# Shaping a minibinder against SirA

The target was SirA, the sporulation inhibitor of replication protein from Bacillota.

Target sequence, possibly a single domain of the protein: MKYMIYEYATGMEKLFEQYPHLKDYFDSLTLDNNYLIQLMECAYKNVDYLNDVIYSALSKRQEYHRIGHLHIFENQLTHEIIRLEVKKYAIEVESRDKNNIFFDILYHNLKSYVIINGNL

Starting binder, 67 residues: MSRKLEMLFEEFVALVHLYVKLMREHERRKARGEEDLEELEEEIREVREEIKYVKDRIEEQLEREEQ

In silico complex, binder last:
Amino acid sequence: MKYMIYEYATGMEKLFEQYPHLKDYFDSLTLDNNYLIQLMECAYKNVDYLNDVIYSALSKRQEYHRIGHLHIFENQLTHEIIRLEVKKYAIEVESRDKNNIFFDILYHNLKSYVIINGNL
Amino acid sequence: MSRKLEMLFEEFVALVHLYVKLMREHERRKARGEEDLEELEEEIREVREEIKYVKDRIEEQLEREEQ
């Protein structure tokens, strides 16, 4: 499966604390229109900092490989390859399951985020 | 929460609703085959810039109130 993770900017976090139904609205938007994508980019945080966070967590693992903003982890037992790409305002993940080593790292480093499934 | 921050939040929400209305109008006019959409497209861009500005003001105000 392929999915996208978007982290909201700090100002949006505080706005959602005061208007919780607004978060539900934003999380429900279908990003199938360039104008909607541009709107949500106003709300999203730059996630480039996560490249070094992921690398620091996994750099000593033999299963892990990094090519620029692309992070790859191969499960030695199943030979499943998990791919994570840090795109300036989004994180793209390709994996068999949502629960993977990258998600554990992201969970501890992301504050306010939404996950949008891409391909099944 | 301060009155100023509350007003900024309300302005942000209002601008988002306006943006979505304009974007839906753009979709409707494009589906009807209308070709002269440049004024509407500029209006959408202008509202987006105002949303960015209000968001920046919210973040500045949050910083002041947390000191």

The site was largely helical, with hydrophobic target residues such as Met12, Leu15, Phe26, Tyr35 and Leu39 alongside polar ones such as Gln18, Asn33 and Gln38. The binder met it with two helices. No experiments were involved, so all structures and binding effects are computational predictions. Each step applied changes to the incumbent, the best design up to that point, and was judged against it.

## The starting face, from target Leu15 to Tyr35

Step 1 made the changes F9M/Y19R/E27R/L62F. Binder Phe9 had rested against target Lys14, Leu15 and Gln18, while binder Tyr19 touched target Tyr35 and Leu39 and hydrogen-bonded to the Tyr35 backbone. Glu27 had bonded to target Asn33, and Leu62 had met target Lys14. The variant was a far poorer predicted binder and could not be placed reliably. Putting a charged arginine against hydrophobic surface was one possible cause.

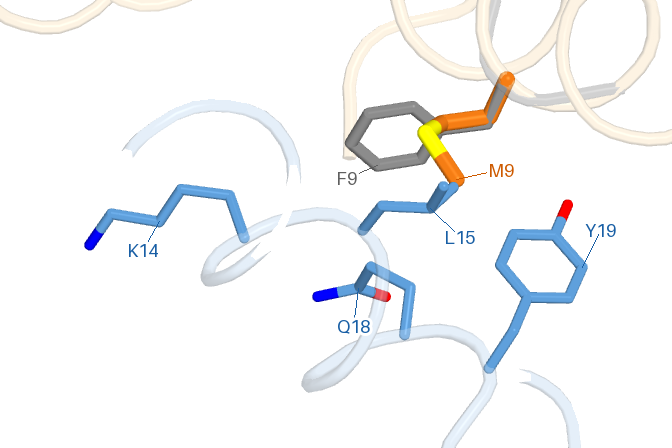
F9M is laid onto the earlier pose, with the old side chain gray, the new one orange, and target Lys14, Leu15, Gln18 and Tyr19 blue. Throughout, dashed lines are the polar contacts of just the one model drawn; a bond that most other predictions lack is treated as absent in the text.

Step 2 tried M23Q/L62Y, replacing a methionine that lay against target Tyr35 and Leu36 and the leucine beside target Lys14. Predicted affinity fell. Binder Tyr62 added contacts with target Thr10 and Gly11, but Gln23 kept only Tyr35, and binder His26 and Ile44 lost touch with that ring. Thinner packing around target Tyr35 may have outweighed the gains.

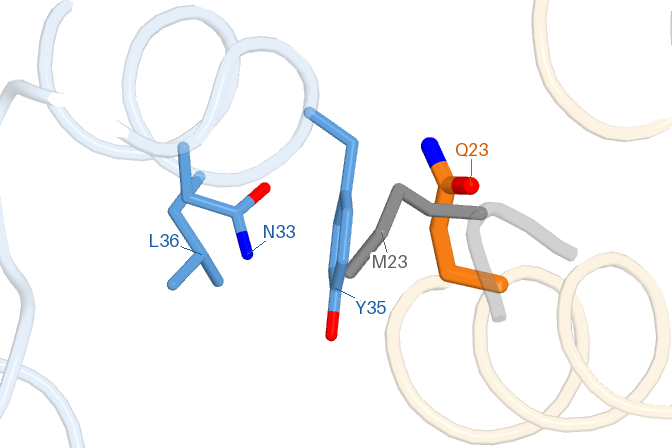
M23Q is shown beside target Asn33, Tyr35 and Leu36.

Step 3 combined E6K/Y19F/M23H/E27Q. Binder Glu6 had no lasting partner, whereas the other residues had covered the target from Asn33 to Leu39. The modelled interaction became much weaker. Binder Phe19 retained only target Leu39, while His23 touched target Tyr35 and Gln27 merely grazed it. Hydrogen bonds had apparently been given up with no new packing in return.

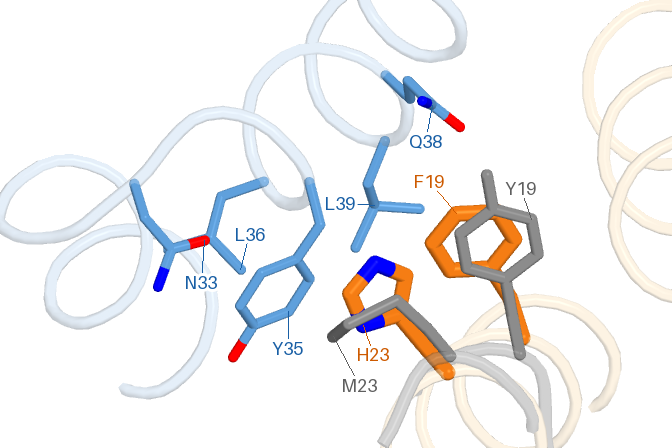
Y19F and M23H appear with target Asn33, Tyr35, Leu36, Gln38 and Leu39.

Step 4, F9M/Y19I/R48T/K52Y, altered the binder rings facing target Leu15 and Tyr35, as well as Arg48 and Lys52, which had touched target Cys42. Arg48 had also hydrogen-bonded to target Gln38. The predicted effect was strongly negative, and no dependable binding arrangement emerged. Isoleucine and threonine are short and branched near the backbone, so they may have lacked the necessary reach.

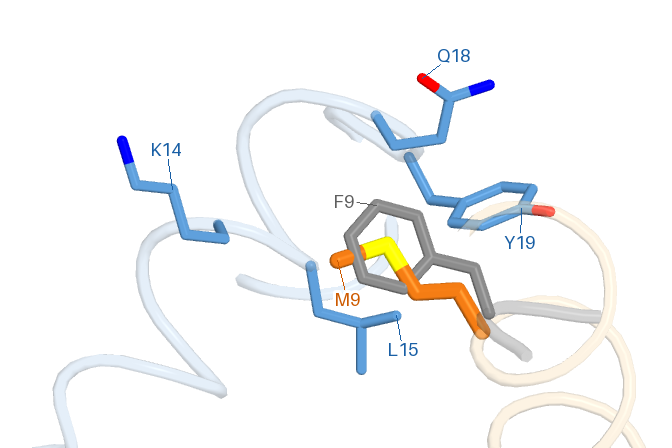
F9M is drawn near target Lys14, Leu15, Gln18 and Tyr19.

## Around target Met12 and Phe26

Step 5 introduced F12L/M23H/E59D/L62P. Binder Phe12 had sat against target Met12 and Leu15, Met23 against target Tyr35 and Leu36, and Leu62 against target Lys14. Glu59 had skimmed the target loop from Ala9 to Gly11. This design underperformed badly in silico, with its position on SirA uncertain. Losing the ring could have mattered, as could proline, which interrupts helical hydrogen bonding.

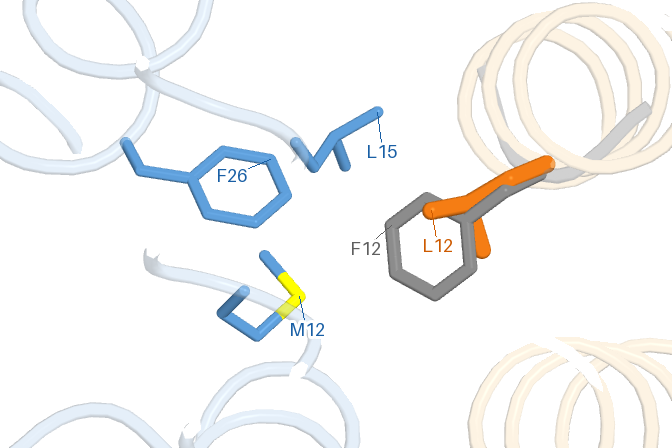
F12L is overlaid on the earlier pose beside target Met12, Leu15 and Phe26.

Step 6 tested F9Y/E10M/I51L/K55L. Binder Phe9 had lain by target Leu15 and Ile51 by target Cys42, while Glu10 and Lys55 had brushed target Tyr19 and Cys42, respectively. The result was a poorer predicted binder. Tyr9 traded target Lys14 for target Tyr19, and Leu55 reached target Gly11 and Met12, but Leu51 hardly touched SirA. The lost packing at position 51 was a plausible cost.

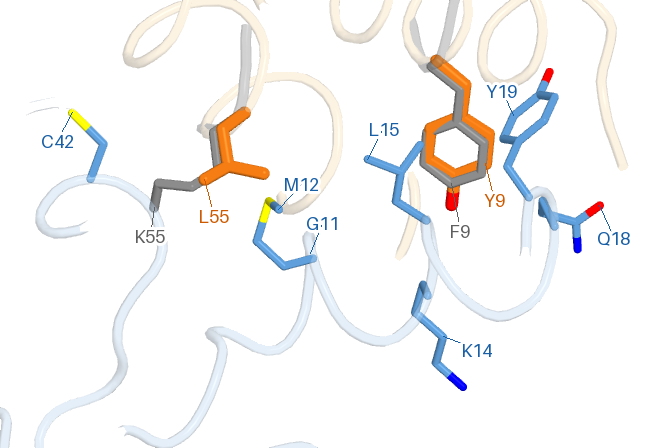
F9Y and K55L are shown with target Gly11, Met12, Leu15, Tyr19 and Cys42.

In step 7, E10M/F12L/I44W/K52I replaced the marginal binder Glu10 and residues that had touched target Met12 and Leu15 (Phe12), Tyr35 (Ile44) and Cys42 (Lys52). Predicted affinity fell steeply. No trustworthy complex was obtained, so contacts could not explain the result, although F12L was shared with step 5.

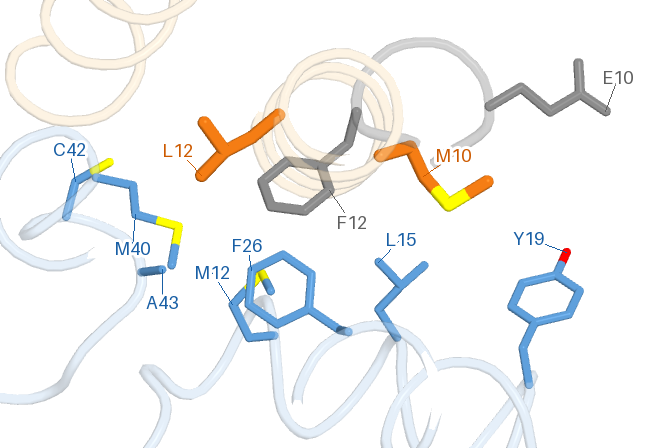
F12L and E10M appear near target Met12, Leu15, Tyr19 and Phe26.

Step 8 made V16R/E27Q. Binder Val16 had nestled against target Phe26 and Leu39, and Glu27 had bonded to target Asn33. The modelled interaction got far weaker, and the binder found no clear placement. A long, charged arginine probably fitted poorly where a small hydrophobic residue had been.

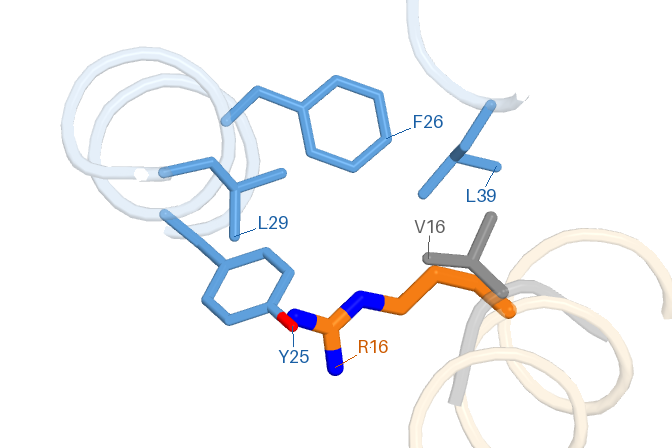
V16R is laid onto the earlier pose among target Tyr25, Phe26, Leu29 and Leu39.

## The target helix bearing Tyr35 and Leu39

Step 9 applied Y19F/R48L, still to the starting design. Binder Tyr19 had touched target Tyr35 and Leu39, and Arg48 target Gln38 and Cys42, each also making a hydrogen bond. Predicted affinity rose, and this variant became the incumbent. Both bonds disappeared, but Phe19 added target Leu36 to its neighbours, and Leu48 settled against target Tyr35, Gln38 and Leu39. A more continuous hydrophobic patch likely compensated. Y19F had also appeared in step 3, so its value may have depended on the surrounding residues.

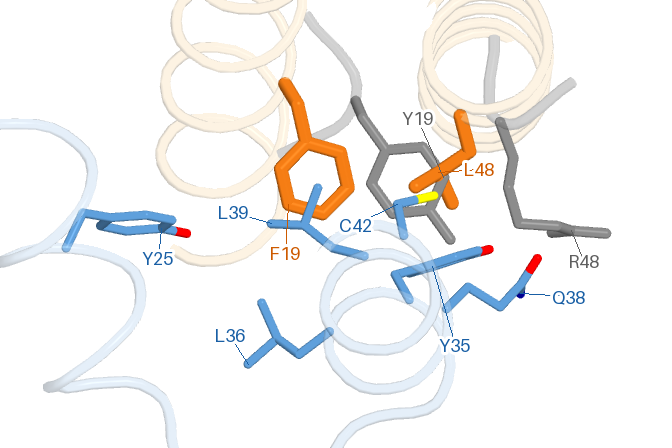
Y19F and R48L face target Tyr35, Leu36, Gln38, Leu39 and Cys42.

Step 10 tried I44Q/E59D. Binder Ile44 had leaned on target Tyr35, while Glu59 only grazed target Thr10. The predicted effect was large and negative. Gln44 held no steady contact, binder Met23 also lost Tyr35, and Asp59 stayed marginal. This pattern pointed to a need for hydrophobic cover around the target ring.

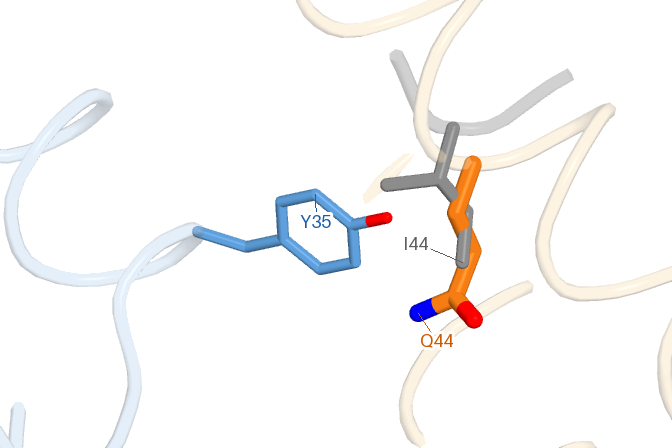
I44Q is shown next to target Tyr35.

Step 11 combined V13Q/F19L/E41N/K55H. Binder Val13 had touched target Tyr19, and binder Phe19 had spanned target Tyr35, Leu36 and Leu39. Binder Glu41 had brushed Tyr35, and Lys55 had met target Cys42. The variant greatly underperformed in silico and lacked a reliable pose. Every design without a ring at binder position 19 had fared similarly, though always with other changes present.

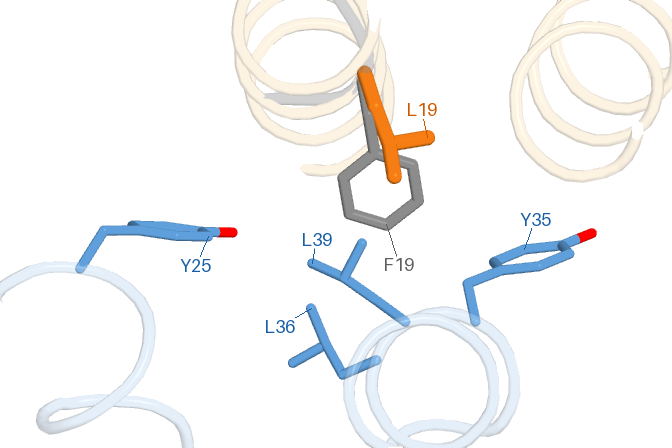
F19L is superimposed on the earlier pose with target Tyr25, Tyr35, Leu36 and Leu39.

## Target Leu15, Leu22 and the Thr10 loop

Step 12 introduced F9M/E10A/F12W/L62A. In the incumbent, Phe9 had contacted target Lys14, Leu15 and Gln18, and Phe12 target Met12, Leu15 and Leu22. Glu10 had skimmed target Tyr19, and Leu62 had touched target Thr10. The modelled interaction grew stronger, and all these changes were carried forward.

Binder Trp12 kept the old partners, extended to target Phe16, Phe26 and Ala43, and hydrogen-bonded to the target Cys42 backbone. Met9 retained only Leu15, and the alanines kept their predecessors' contacts. Tryptophan, with its larger ring system and NH donor, was the likeliest contributor, although it was not tested alone.

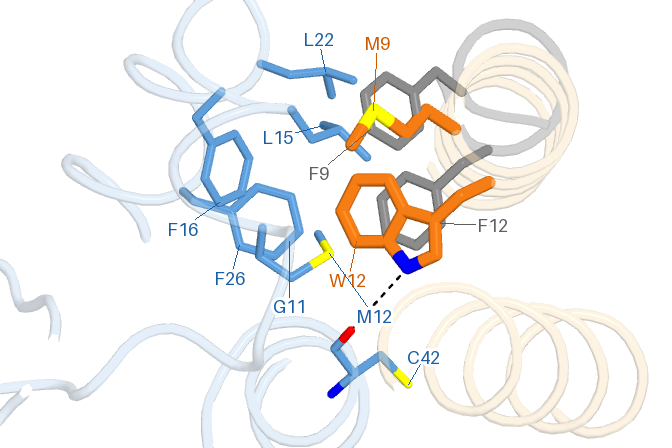
F12W and F9M are drawn with target Met12, Leu15, Phe16, Leu22, Phe26 and Cys42.

Step 13 tested W12L/E59Q. Binder Trp12 had occupied that hydrophobic pocket, and Glu59 had come to lie against target Ala9 and Thr10, bonding to the Thr10 backbone. Predicted affinity dropped sharply. Leu12 reached only target Met12, and Gln59 touched Thr10 without the bond. Leucine was probably too small for the pocket, and the looser hold on the loop may have added to the loss.

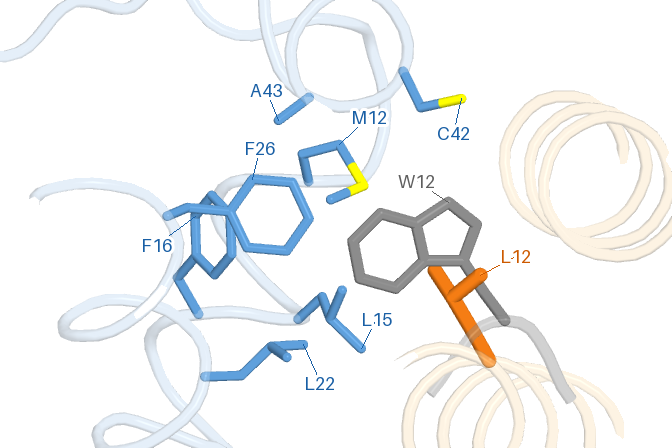
W12L appears among target Met12, Leu15, Phe16, Leu22, Phe26, Cys42 and Ala43.

## The pocket and the surfaces flanking it

Step 14 made E41Q/R45Q/K52Y/A62M along the binder's second helix. There Glu41 had touched target Tyr35 and Ala62 target Thr10, while Arg45 and Lys52 had only brushed target Tyr35 and Cys42, respectively. The predicted effect was negative. Gln45 and Tyr52 both hydrogen-bonded to target Gln38, and Met62 added target Gly11, yet binder Trp12 lost target Phe16 and Ala43. The new contacts may have come at the expense of the tryptophan's fit.

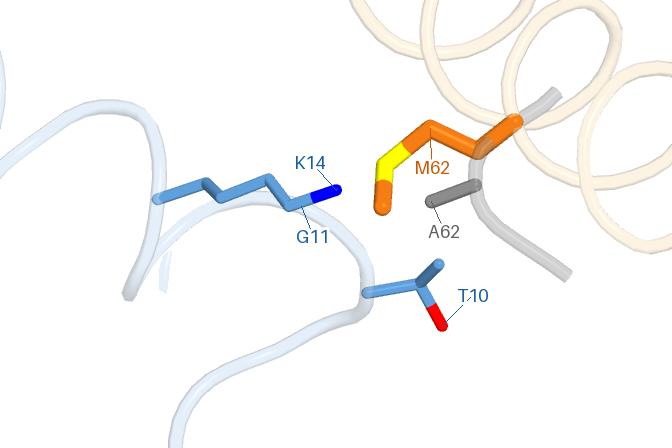
A62M is shown beside target Thr10, Gly11 and Lys14.

Step 15 tried M9F/A10Q/E41R/E59D. The old residues had, in order, touched target Leu15, grazed target Tyr19, rested on target Tyr35 and bonded to the target Thr10 backbone. This was a poorer predicted binder. Phe9 added target Gly11, but the shorter Asp59 lost the loop, and Trp12 again lost target Phe16 and Ala43. Either loss could have contributed.

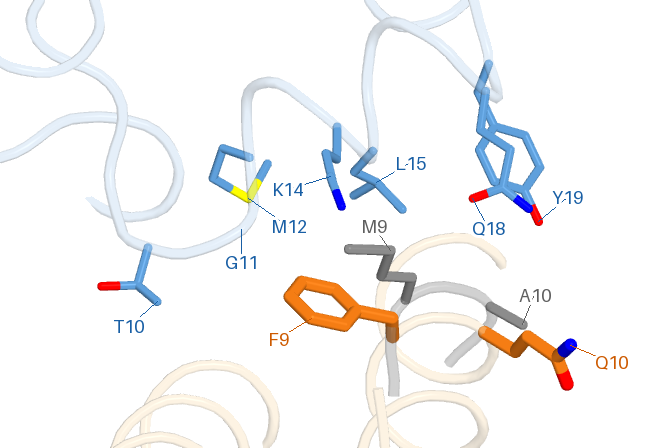
M9F and A10Q appear with target Gly11, Leu15, Gln18 and Tyr19.

Step 16 paired E6Q/M23F. Binder Glu6 had no regular contact, and Met23 had touched target Tyr35. Predicted affinity was essentially unchanged, and the incumbent stayed. Gln6 remained uninvolved, while Phe23 spread across target Asn33, Tyr35 and Leu36. The position seemed to tolerate a ring without gaining from the extra contact.

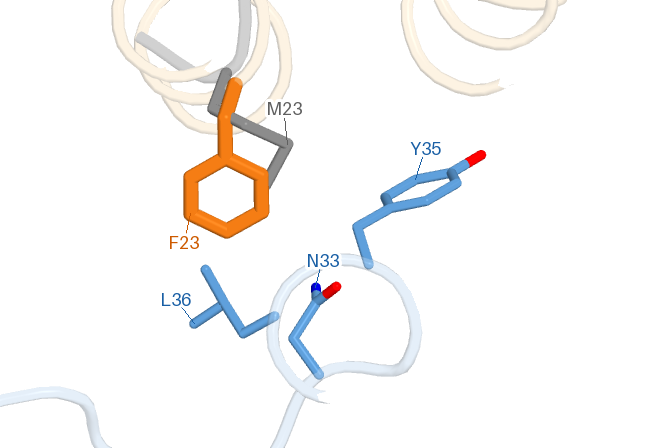
M23F faces target Asn33, Tyr35 and Leu36.

Step 17 combined W12L/I44Y/L48H/A62L. Binder Trp12 had filled the pocket, Ile44 and Leu48 had covered target Tyr35 and its neighbours, and Ala62 had met target Thr10. The modelled interaction weakened greatly, leaving no credible placement. Shrinking the pocket residue while adding polarity near Tyr35 probably disturbed both hydrophobic regions.

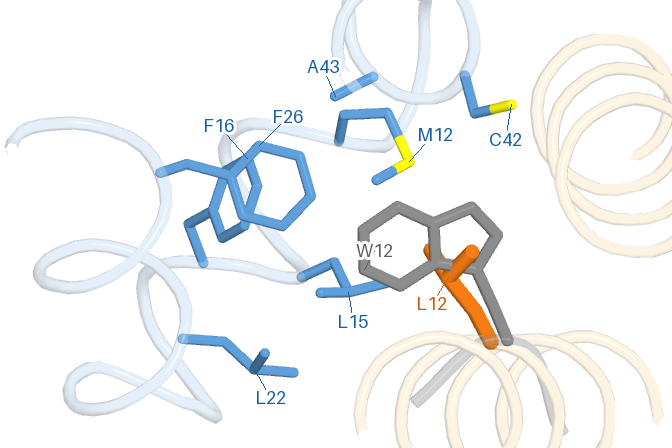
W12L is laid onto the earlier pose among target Met12, Leu15, Phe16, Leu22 and Phe26.

## The interface as a whole

The best design came from step 12 and carried F9M/E10A/F12W/Y19F/R48L/L62A. It was a far better predicted binder than the start, with a confidently modelled interface.

Final sequence: MSRKLEMLMAEWVALVHLFVKLMREHERRKARGEEDLEELEEEIREVLEEIKYVKDRIEEQAEREEQ

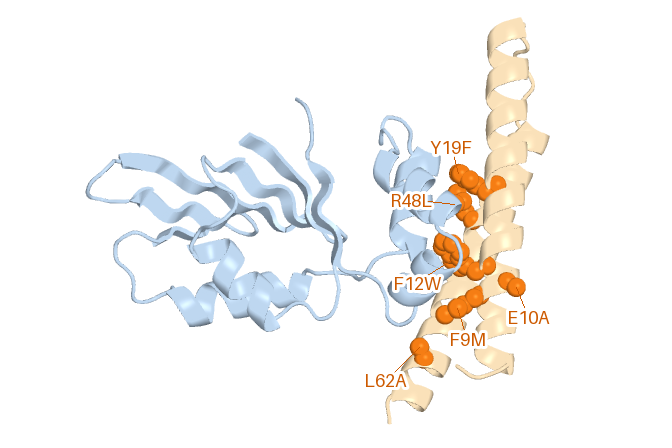
The final complex is shown with the target pale blue, the binder pale orange and the side chains that differ from the start as orange spheres.

The predictions favored a binder that covered two hydrophobic regions of SirA, although changes always came in groups and each residue's role was therefore inferred. The pocket lined by target Met12, Leu15, Phe16, Leu22, Phe26 and Ala43 was best served by tryptophan at binder position 12, with Val13 and Val16 alongside. The surface around target Tyr35 and Leu39 suited an aromatic ring at binder position 19, supported by hydrophobic side chains at 23, 44 and 48. Beyond these, binder Ile51 covered target Cys42, and glutamate at 59 had the reach to bond with the target Thr10 backbone.

The predictions disfavored designs with leucine at binder position 12, a nonaromatic residue at 19, arginine at 16, polar replacements at 23 or 44, or proline within a helix. They also gave no reward for extra peripheral contacts when packing in either hydrophobic region was lost in exchange.